Interface mutations in a nanobody against a Lactobacillales protein annotated as superoxide dismutase

The target, annotated as a superoxide dismutase and possibly one domain of it, has the sequence: MSFQVYQIDGFDEPWWFEDDWHEHVVAVQTADSLEEAARIFQGESLKLQGLFPKTRSRVEGMRAFWQPGETDWCEPCANDEQVYHSLVLYENQQALSETRVNELTSILDNINHRSSGKNHLKGEG

The starting nanobody (VHH) has the sequence: QLQLVESGGGLVQAGGSMRLSCAASRNIVNLPMGWHRQAPGKQRELVAKILDDWTDYADSVKGRFTISRDNTKNTVYLQMNSLKVEDTAVYYCAASDMFANEHYWGQGTQVTVSS

This is the structural model for those sequences.
Amino acid sequence: MSFQVYQIDGFDEPWWFEDDWHEHVVAVQTADSLEEAARIFQGESLKLQGLFPKTRSRVEGMRAFWQPGETDWCEPCANDEQVYHSLVLYENQQALSETRVNELTSILDNINHRSSGKNHLKGEG
Amino acid sequence: QLQLVESGGGLVQAGGSMRLSCAASRNIVNLPMGWHRQAPGKQRELVAKILDDWTDYADSVKGRFTISRDNTKNTVYLQMNSLKVEDTAVYYCAASDMFANEHYWGQGTQVTVSS
């Protein structure tokens, strides 16, 4: 099993009607576990939040970022269209199942609890 | 699987109005849905899309078309007003299943606007 955190540039948020998303990938990081991929996704999300004033998510593991007014020529549209910079967390190059999305939600909750509160003091082997 | 069935197309005079319906075979709450159209010799283009209370439109139809939904009937609508000959196309209902990365399309309904 492998997980990917893709950055995808496009003319719409990643949960809409795109069949050709592979052609729009601008970066990828891979992970061997969902927890590792979740940490990558969270870190990349924070970075993009610092770069773009607008962001939206409709499902865990997919997030769009944009600057209103950043446009590019959209050939199928025959028009300049708003550019969206998106992060998606995929398993084996496919969108997460609902079961995996639920697992991801739990993982992110745990990460957020740890980051909000405590230095971890214990030692172990 | 999700099935989408469009209805309401036909012939209408320029300046007229028409309402398209798209019945879904399952619950459409939190489901990205929309209308696309394809005129002869052209690429399929987005007309309108809806998710929850958020809607958006192609520039060519803003102010004339309204997308809406009725979650109790699992149906999405496209109200088309002030129709122009350029609106002549086959109109397709679409939905995106974010969990399976699958997109579903209806079979289309013809809208013909005569002058």

Numbering is sequential along each chain and follows no antibody scheme. The site centers on the target's helical Trp15 and Trp16 and the adjoining Phe17, flanked by acidic loop residues. The nanobody's Pro32 (CDR1) and Lys49, Leu51 and Trp54 (CDR2) surround target Trp16, while its Asp52 pairs with target Arg58. CDR3 covers target Phe17 and reaches a second patch, from Ala95 to Val101.

All structures and binding outcomes here are predictions, with no measured affinities behind them. Each mutant is built on, and compared with, the best design so far, called the incumbent. Its mutations carry forward only if it becomes the new incumbent.

The W54L and F99S mutant scores below the starting design. In the incumbent, Trp54 rests on target Trp16, and Phe99 of CDR3 lies against target Val59, Ser97, Glu98 and Val101. Shrinking both aromatics may remove useful packing, but the mutant cannot be placed reliably, so its contacts are unknown.

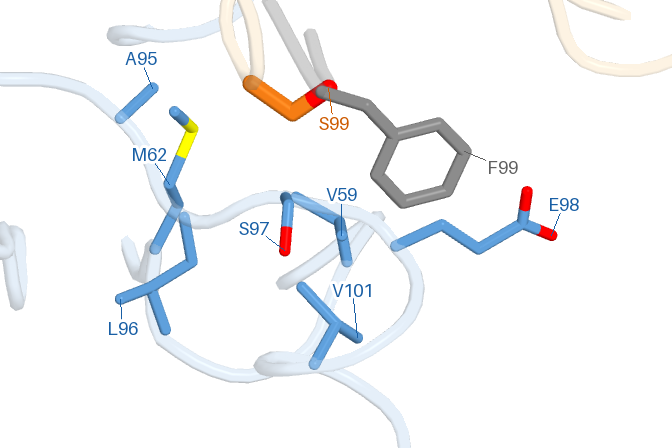
F99S is overlaid on the incumbent's pose near target Val59, Glu98 and Val101, with the old side chain gray, the new one orange and target residues blue. Here and below, any dashes link polar atoms that lie close in one sampled model; the discussion ignores those that don't recur across predictions.

L51I with D52F is predicted to be damaging. The binder's Leu51 touches target Trp16 and Arg58, and its Asp52 forms a salt bridge with that arginine. Phenylalanine cannot keep the bridge, and isoleucine branches closer to the backbone, though no dependable model shows which matters.

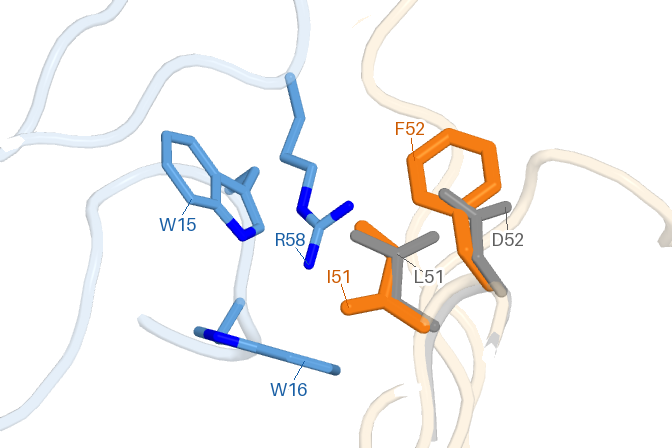
L51I and D52F are overlaid on the incumbent's pose beside target Trp15, Trp16 and Arg58.

Combining K49R and F99I also scores below the incumbent. The binder's Lys49 pairs with target Asp12 and lies along Trp16. Arginine keeps the charge in a broader group, while isoleucine removes the ring at position 99. Either change of shape could fit poorly, but the binding mode is uncertain.

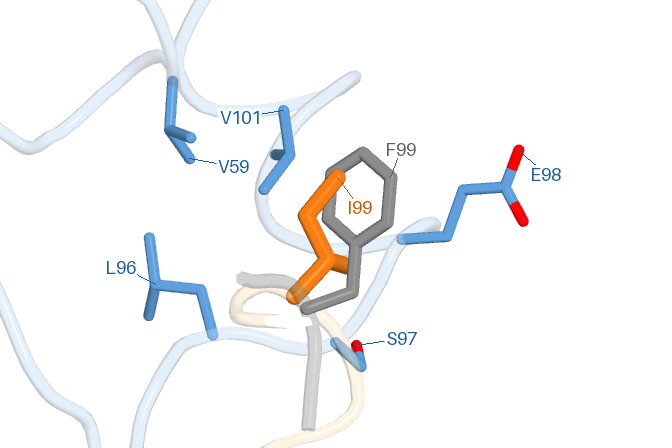
F99I is shown with target Val59, Ser97, Glu98 and Val101.

D52K plus W54I is predicted to be damaging. No trustworthy pose emerges. In the old arrangement, lysine would put a positive charge beside target Arg58, and isoleucine would offer target Trp16 less surface than tryptophan does.

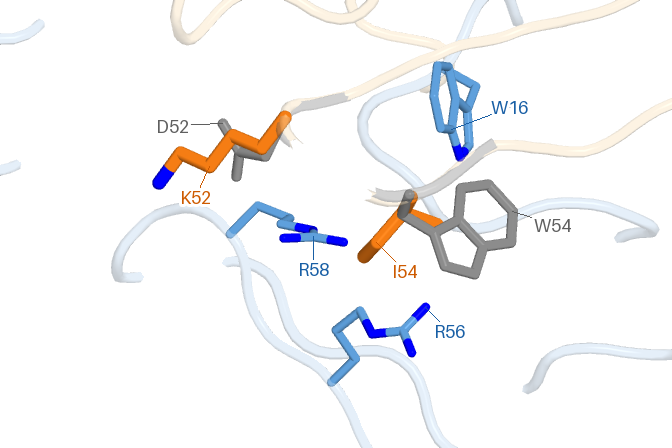
D52K and W54I are superimposed on the incumbent's pose near target Trp16, Arg56 and Arg58.

The mutant carrying D52L and F99S scores below the incumbent. It gives up both the charge paired with target Arg58 and the ring against target Val59 and Val101. Its placement is unresolved, and the two losses cannot be separated.

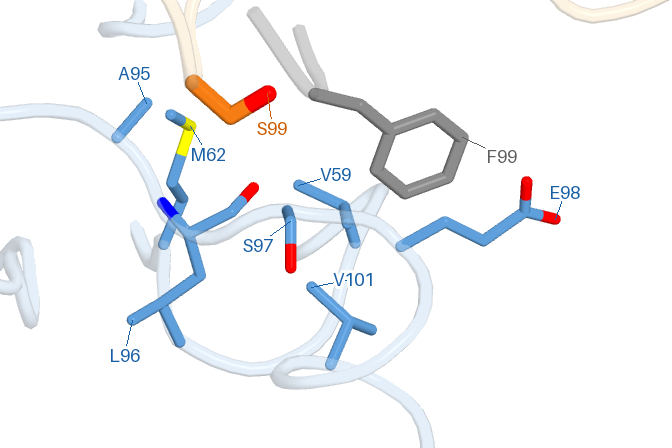
F99S is laid onto the incumbent's pose among target Val59, Ser97, Glu98 and Val101.

D52L with D56K is predicted to be strongly advantageous and becomes the incumbent. Asp56 of CDR2 has no steady partner, whereas Lys56 forms salt bridges with target Asp12 and Glu13 and lies against Trp16. The binder's Leu52 only grazes target Arg58. Offering a positive charge to the acidic loop is a plausible source of the gain, although neither mutation is tested alone.

The pose also shifts. The binder's Lys49 gains a bridge to target Glu18, its Ser96 hydrogen-bonds to the backbone of target Phe17, and its Met98 reaches that residue too. Binder His36, Leu51 and Phe99 lose contact with target Phe17, Arg58 and Val59, respectively.

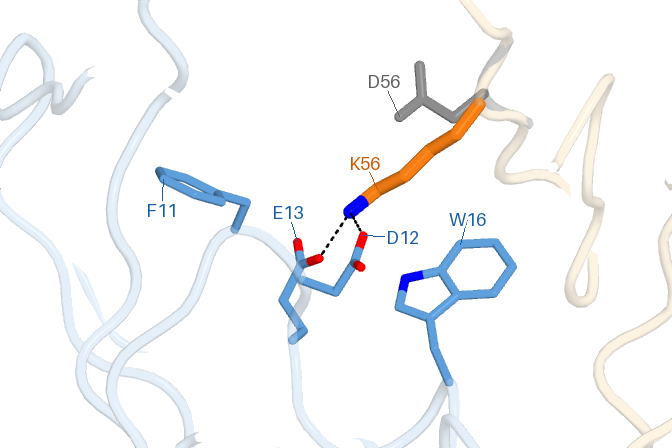
D56K is shown with target Phe11, Asp12, Glu13 and Trp16, with the old binder laid onto the new pose.

K49V with W54E scores far below this incumbent. Valine cannot keep the bridges from binder Lys49 to target Asp12 and Glu18, and glutamate replaces a ring that touches target Trp16 and Arg58. The complex is poorly defined, but a more negative CDR2 probably suits this largely acidic site badly.

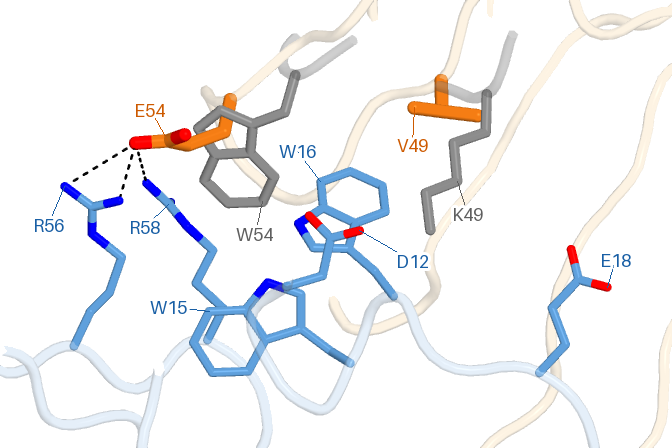
K49V and W54E appear with target Asp12, Trp16, Glu18 and Arg58.

L51F and W54L together are predicted to be advantageous, and both carry forward. Binder Phe51 keeps the contacts with target Trp15 and Trp16 and adds Val59. Binder Leu54 keeps target Trp16 and Arg58 and adds Trp15. Nearby, the nanobody's Asp53 gains a salt bridge to target Arg58, and its Lys56 a hydrogen bond to the backbone of target Phe11. Redistributing bulk may let CDR2 settle more closely. Since W54L also occurs in an earlier losing mutant, its partner mutation or background appears to matter.

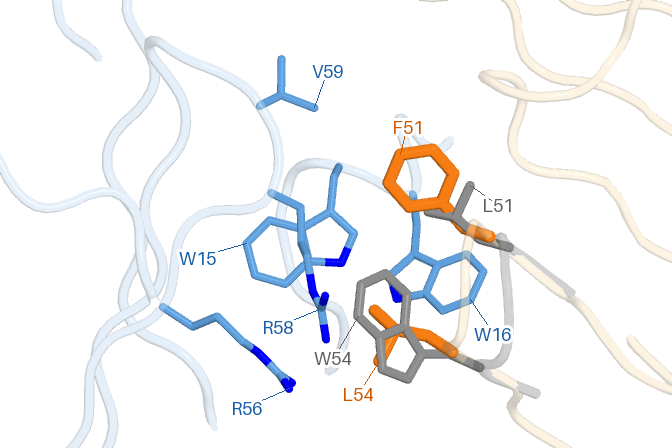
L51F and W54L are shown against target Trp15, Trp16, Arg58 and Val59.

P32W with I50M is predicted to be severely damaging. The binder's Pro32 sits against target Trp16, which its Ile50 only brushes. Tryptophan may be too large for the proline's place or may reshape CDR1, but there is no reliable pose to confirm this.

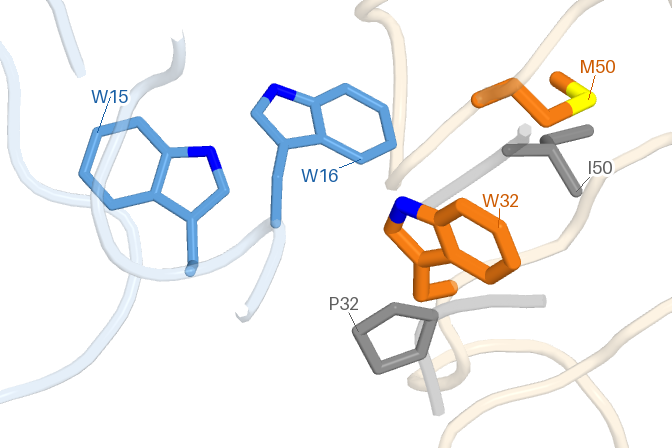
P32W and I50M are drawn beside target Trp15 and Trp16.

The D53W and L54W mutant scores far below the incumbent. It removes the aspartate paired with target Arg58 and the leucine nestled against target Trp15, Trp16 and Arg58. Adjacent tryptophans could also crowd the loop, although the mutant's geometry remains uncertain.

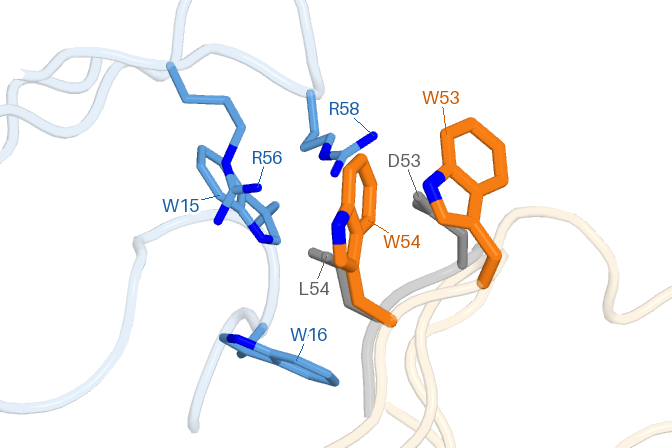
D53W and L54W are overlaid on the incumbent's pose near target Trp15, Trp16 and Arg58.

L54Q plus S96W is predicted to be strongly damaging. Binder Gln54 hydrogen-bonds to target Glu13 and Trp15 but leaves Trp16 and Arg58. In CDR3, Trp96 touches target Glu18, giving up serine's packing and backbone bond with target Phe17. Binder Pro32, Lys49 and Lys56 also lose their links to target Trp16, Glu18 and Phe11, respectively. The new contacts apparently do not repay this wider disruption.

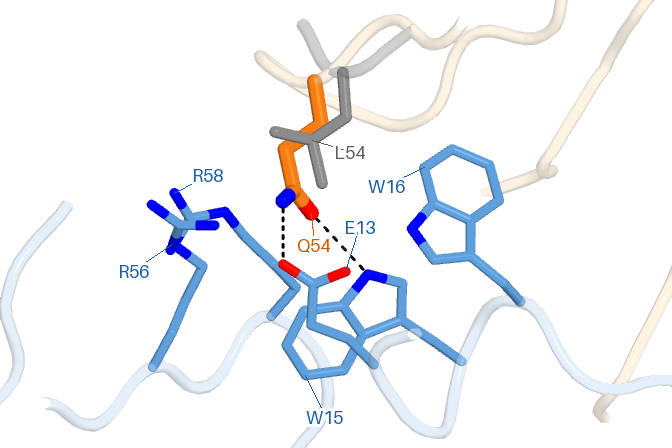
L54Q is shown with target Glu13, Trp15, Trp16 and Arg58.

With P32I and N101Q, the design falls far below the incumbent. Binder Ile32 still meets target Trp16. In CDR3, Asn101 touches target Gln94 and Ala95 and hydrogen-bonds to the latter's backbone, whereas the longer Gln101 keeps only Gln94. The binder also loses its Lys49 bridge to target Asp12, its Lys56 bridge to target Glu13 and its Ser96 bond to target Phe17, suggesting that modest changes can unsettle distant polar contacts.

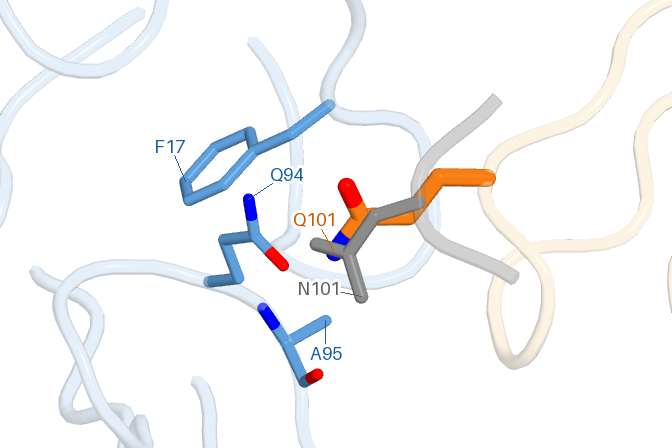
N101Q appears with target Phe17, Gln94 and Ala95.

F51L with L54V is predicted to be tolerated, scoring about level, and the incumbent stays. Binder Leu51 retains both target tryptophans but not Val59, and binder Val54 retains only target Trp16. The lost contacts seem dispensable here, perhaps because both positions stay hydrophobic and still cover that tryptophan.

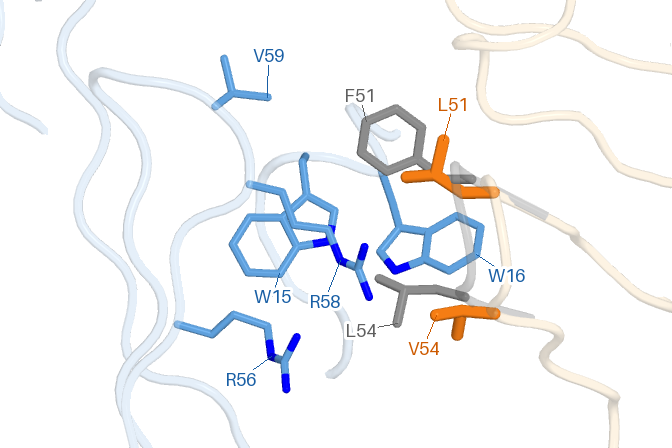
F51L and L54V are drawn with target Trp15, Trp16, Arg58 and Val59.

The pairing of L54F and F99W scores far below the incumbent. Binder Phe54 touches target Arg58 but loses Trp15 and Trp16, while binder Trp99 keeps target Ser97 and Glu98 and adds Val101. Leaving the tryptophan pair is a plausible cost, though extra bulk at position 99 may contribute.

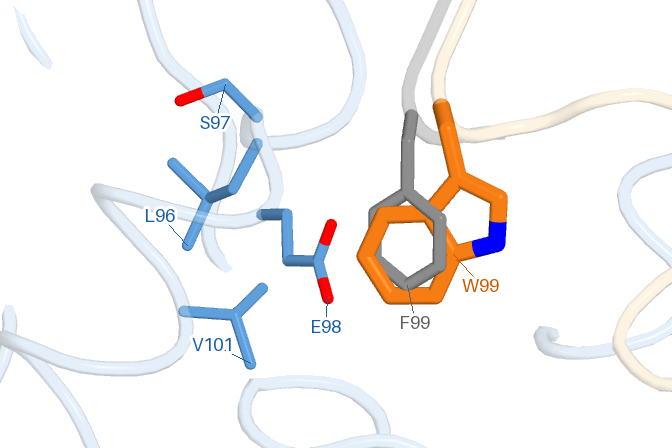
F99W is shown beside target Leu96, Ser97, Glu98 and Val101.

D97V with N101Y is predicted to be severely damaging. The binder's Asp97 scarcely reaches target Phe17, so any role it has may lie in shaping CDR3. Tyrosine is unlikely to reproduce the short reach of binder Asn101 to the backbone of target Ala95. Without a credible pose, both explanations are tentative.

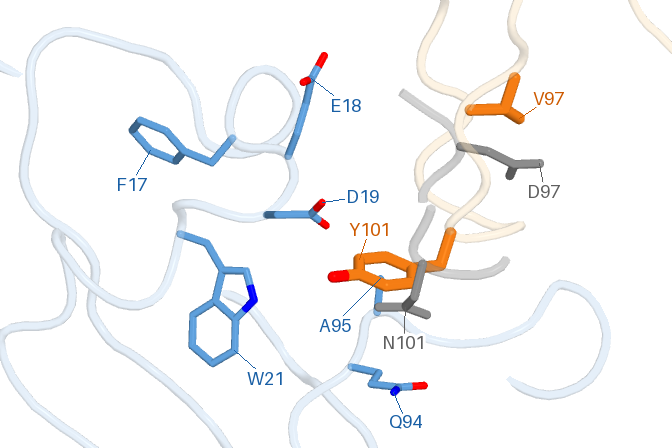
D97V and N101Y appear near target Phe17, Gln94 and Ala95.

The S96M and F99M mutant also scores far below the incumbent. Methionine lacks the hydroxyl of binder Ser96, which sits at the backbone of target Phe17, and the flat ring that binder Phe99 presents to target Ser97 and Glu98. Where the new side chains lie cannot be established.

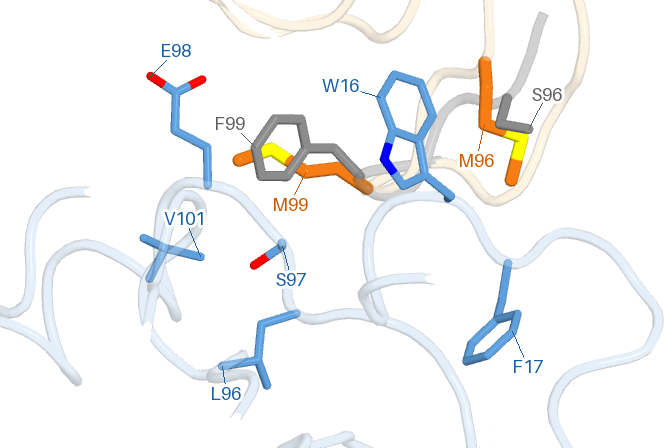
S96M and F99M are shown with target Trp16, Phe17, Ser97 and Glu98.

F51L with L52W scores above the incumbent and replaces it. Where binder Leu52 hardly reaches target Arg58, Trp52 lies against Trp15, Arg58 and Val59 of the target. Binder position 51 gives up target Val59, and Leu54 gives up target Trp15. Because F51L is also part of a tolerated pair, the new indole is the likelier source of the gain, perhaps by spanning the arginine and its nonpolar neighbors.

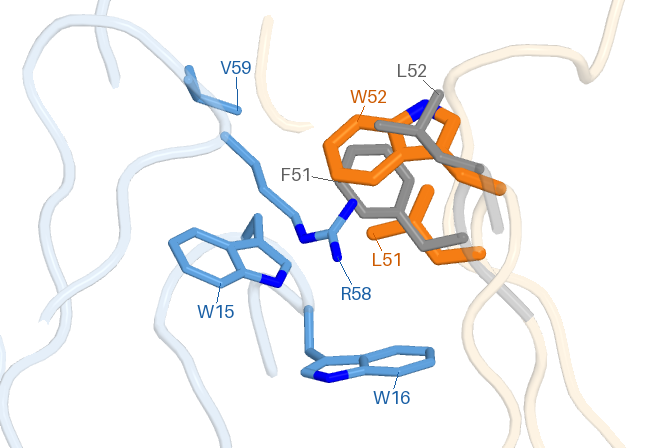
F51L and L52W are drawn against target Trp15, Trp16, Arg58 and Val59.

M98F plus H103Y is predicted to be tolerated, with no clear gain, so neither is kept. Binder Phe98 meets the same target residues as methionine: Trp15, Phe17, Val59 and Met62. Binder Tyr103, like histidine, covers target Phe17, Glu18 and Asp19, and adds a hydrogen bond to the Glu18 backbone. Largely preserved packing may explain the even result.

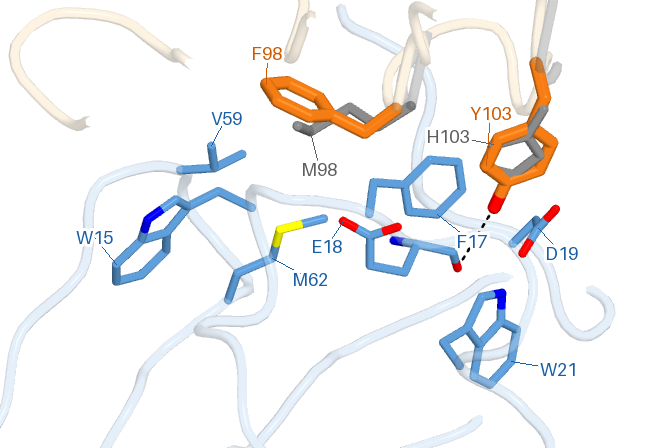
M98F and H103Y appear with target Trp15, Phe17, Glu18, Asp19, Val59 and Met62.

P32D with W52Y is predicted to be strongly damaging. Aspartate puts a charge where binder Pro32 meets target Trp16, and tyrosine offers a smaller ring to target Trp15, Arg58 and Val59. Burying that charge could be costly, but the mutant has no well-defined placement.

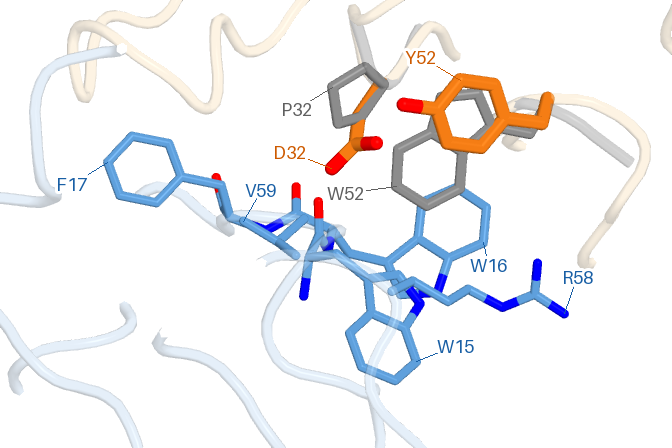
P32D and W52Y are overlaid on the incumbent's pose near target Trp15, Trp16, Arg58 and Val59.

The best design overall is the F51L and L52W mutant, which differs from the start by D52W, W54L and D56K. It scores far above the starting nanobody, and its interface is predicted with confidence.

Its sequence is: QLQLVESGGGLVQAGGSMRLSCAASRNIVNLPMGWHRQAPGKQRELVAKILWDLTKYADSVKGRFTISRDNTKNTVYLQMNSLKVEDTAVYYCAASDMFANEHYWGQGTQVTVSS

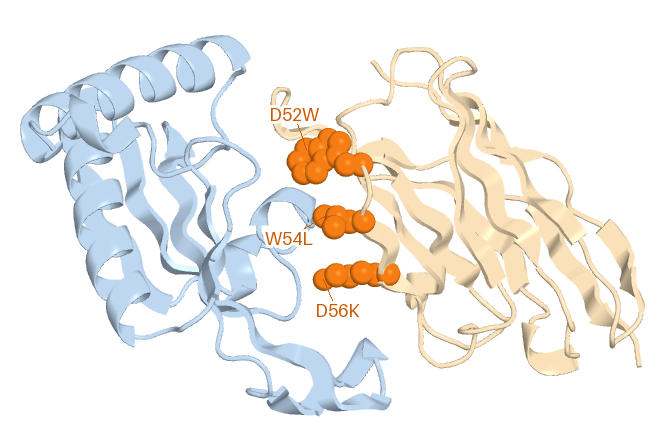
The final complex shows the target in pale blue and the binder in pale orange, with side chains that differ from the start as orange spheres.

Against this target, the predictions favor hydrophobic cover for Trp15 and Trp16, bordered by complementary charges. On the binder, that means proline at 32, leucine or phenylalanine at 51, tryptophan at 52 and a modest aliphatic residue such as leucine at 54. Lysines at 49 and 56 meet target Asp12, Glu13 and Glu18, and aspartate at 53 pairs with target Arg58. In CDR3, they favor the short, polar Ser96 and Asn101 for bonding to the target backbone, methionine or phenylalanine at 98, phenylalanine at 99, and histidine or tyrosine at 103.

They disfavor replacing binder Pro32, Lys49, Asp53 or Phe99, making position 54 polar or returning it to an aromatic, and enlarging position 96 or 101. Every mutant carries two mutations, so these single-position preferences remain inferences.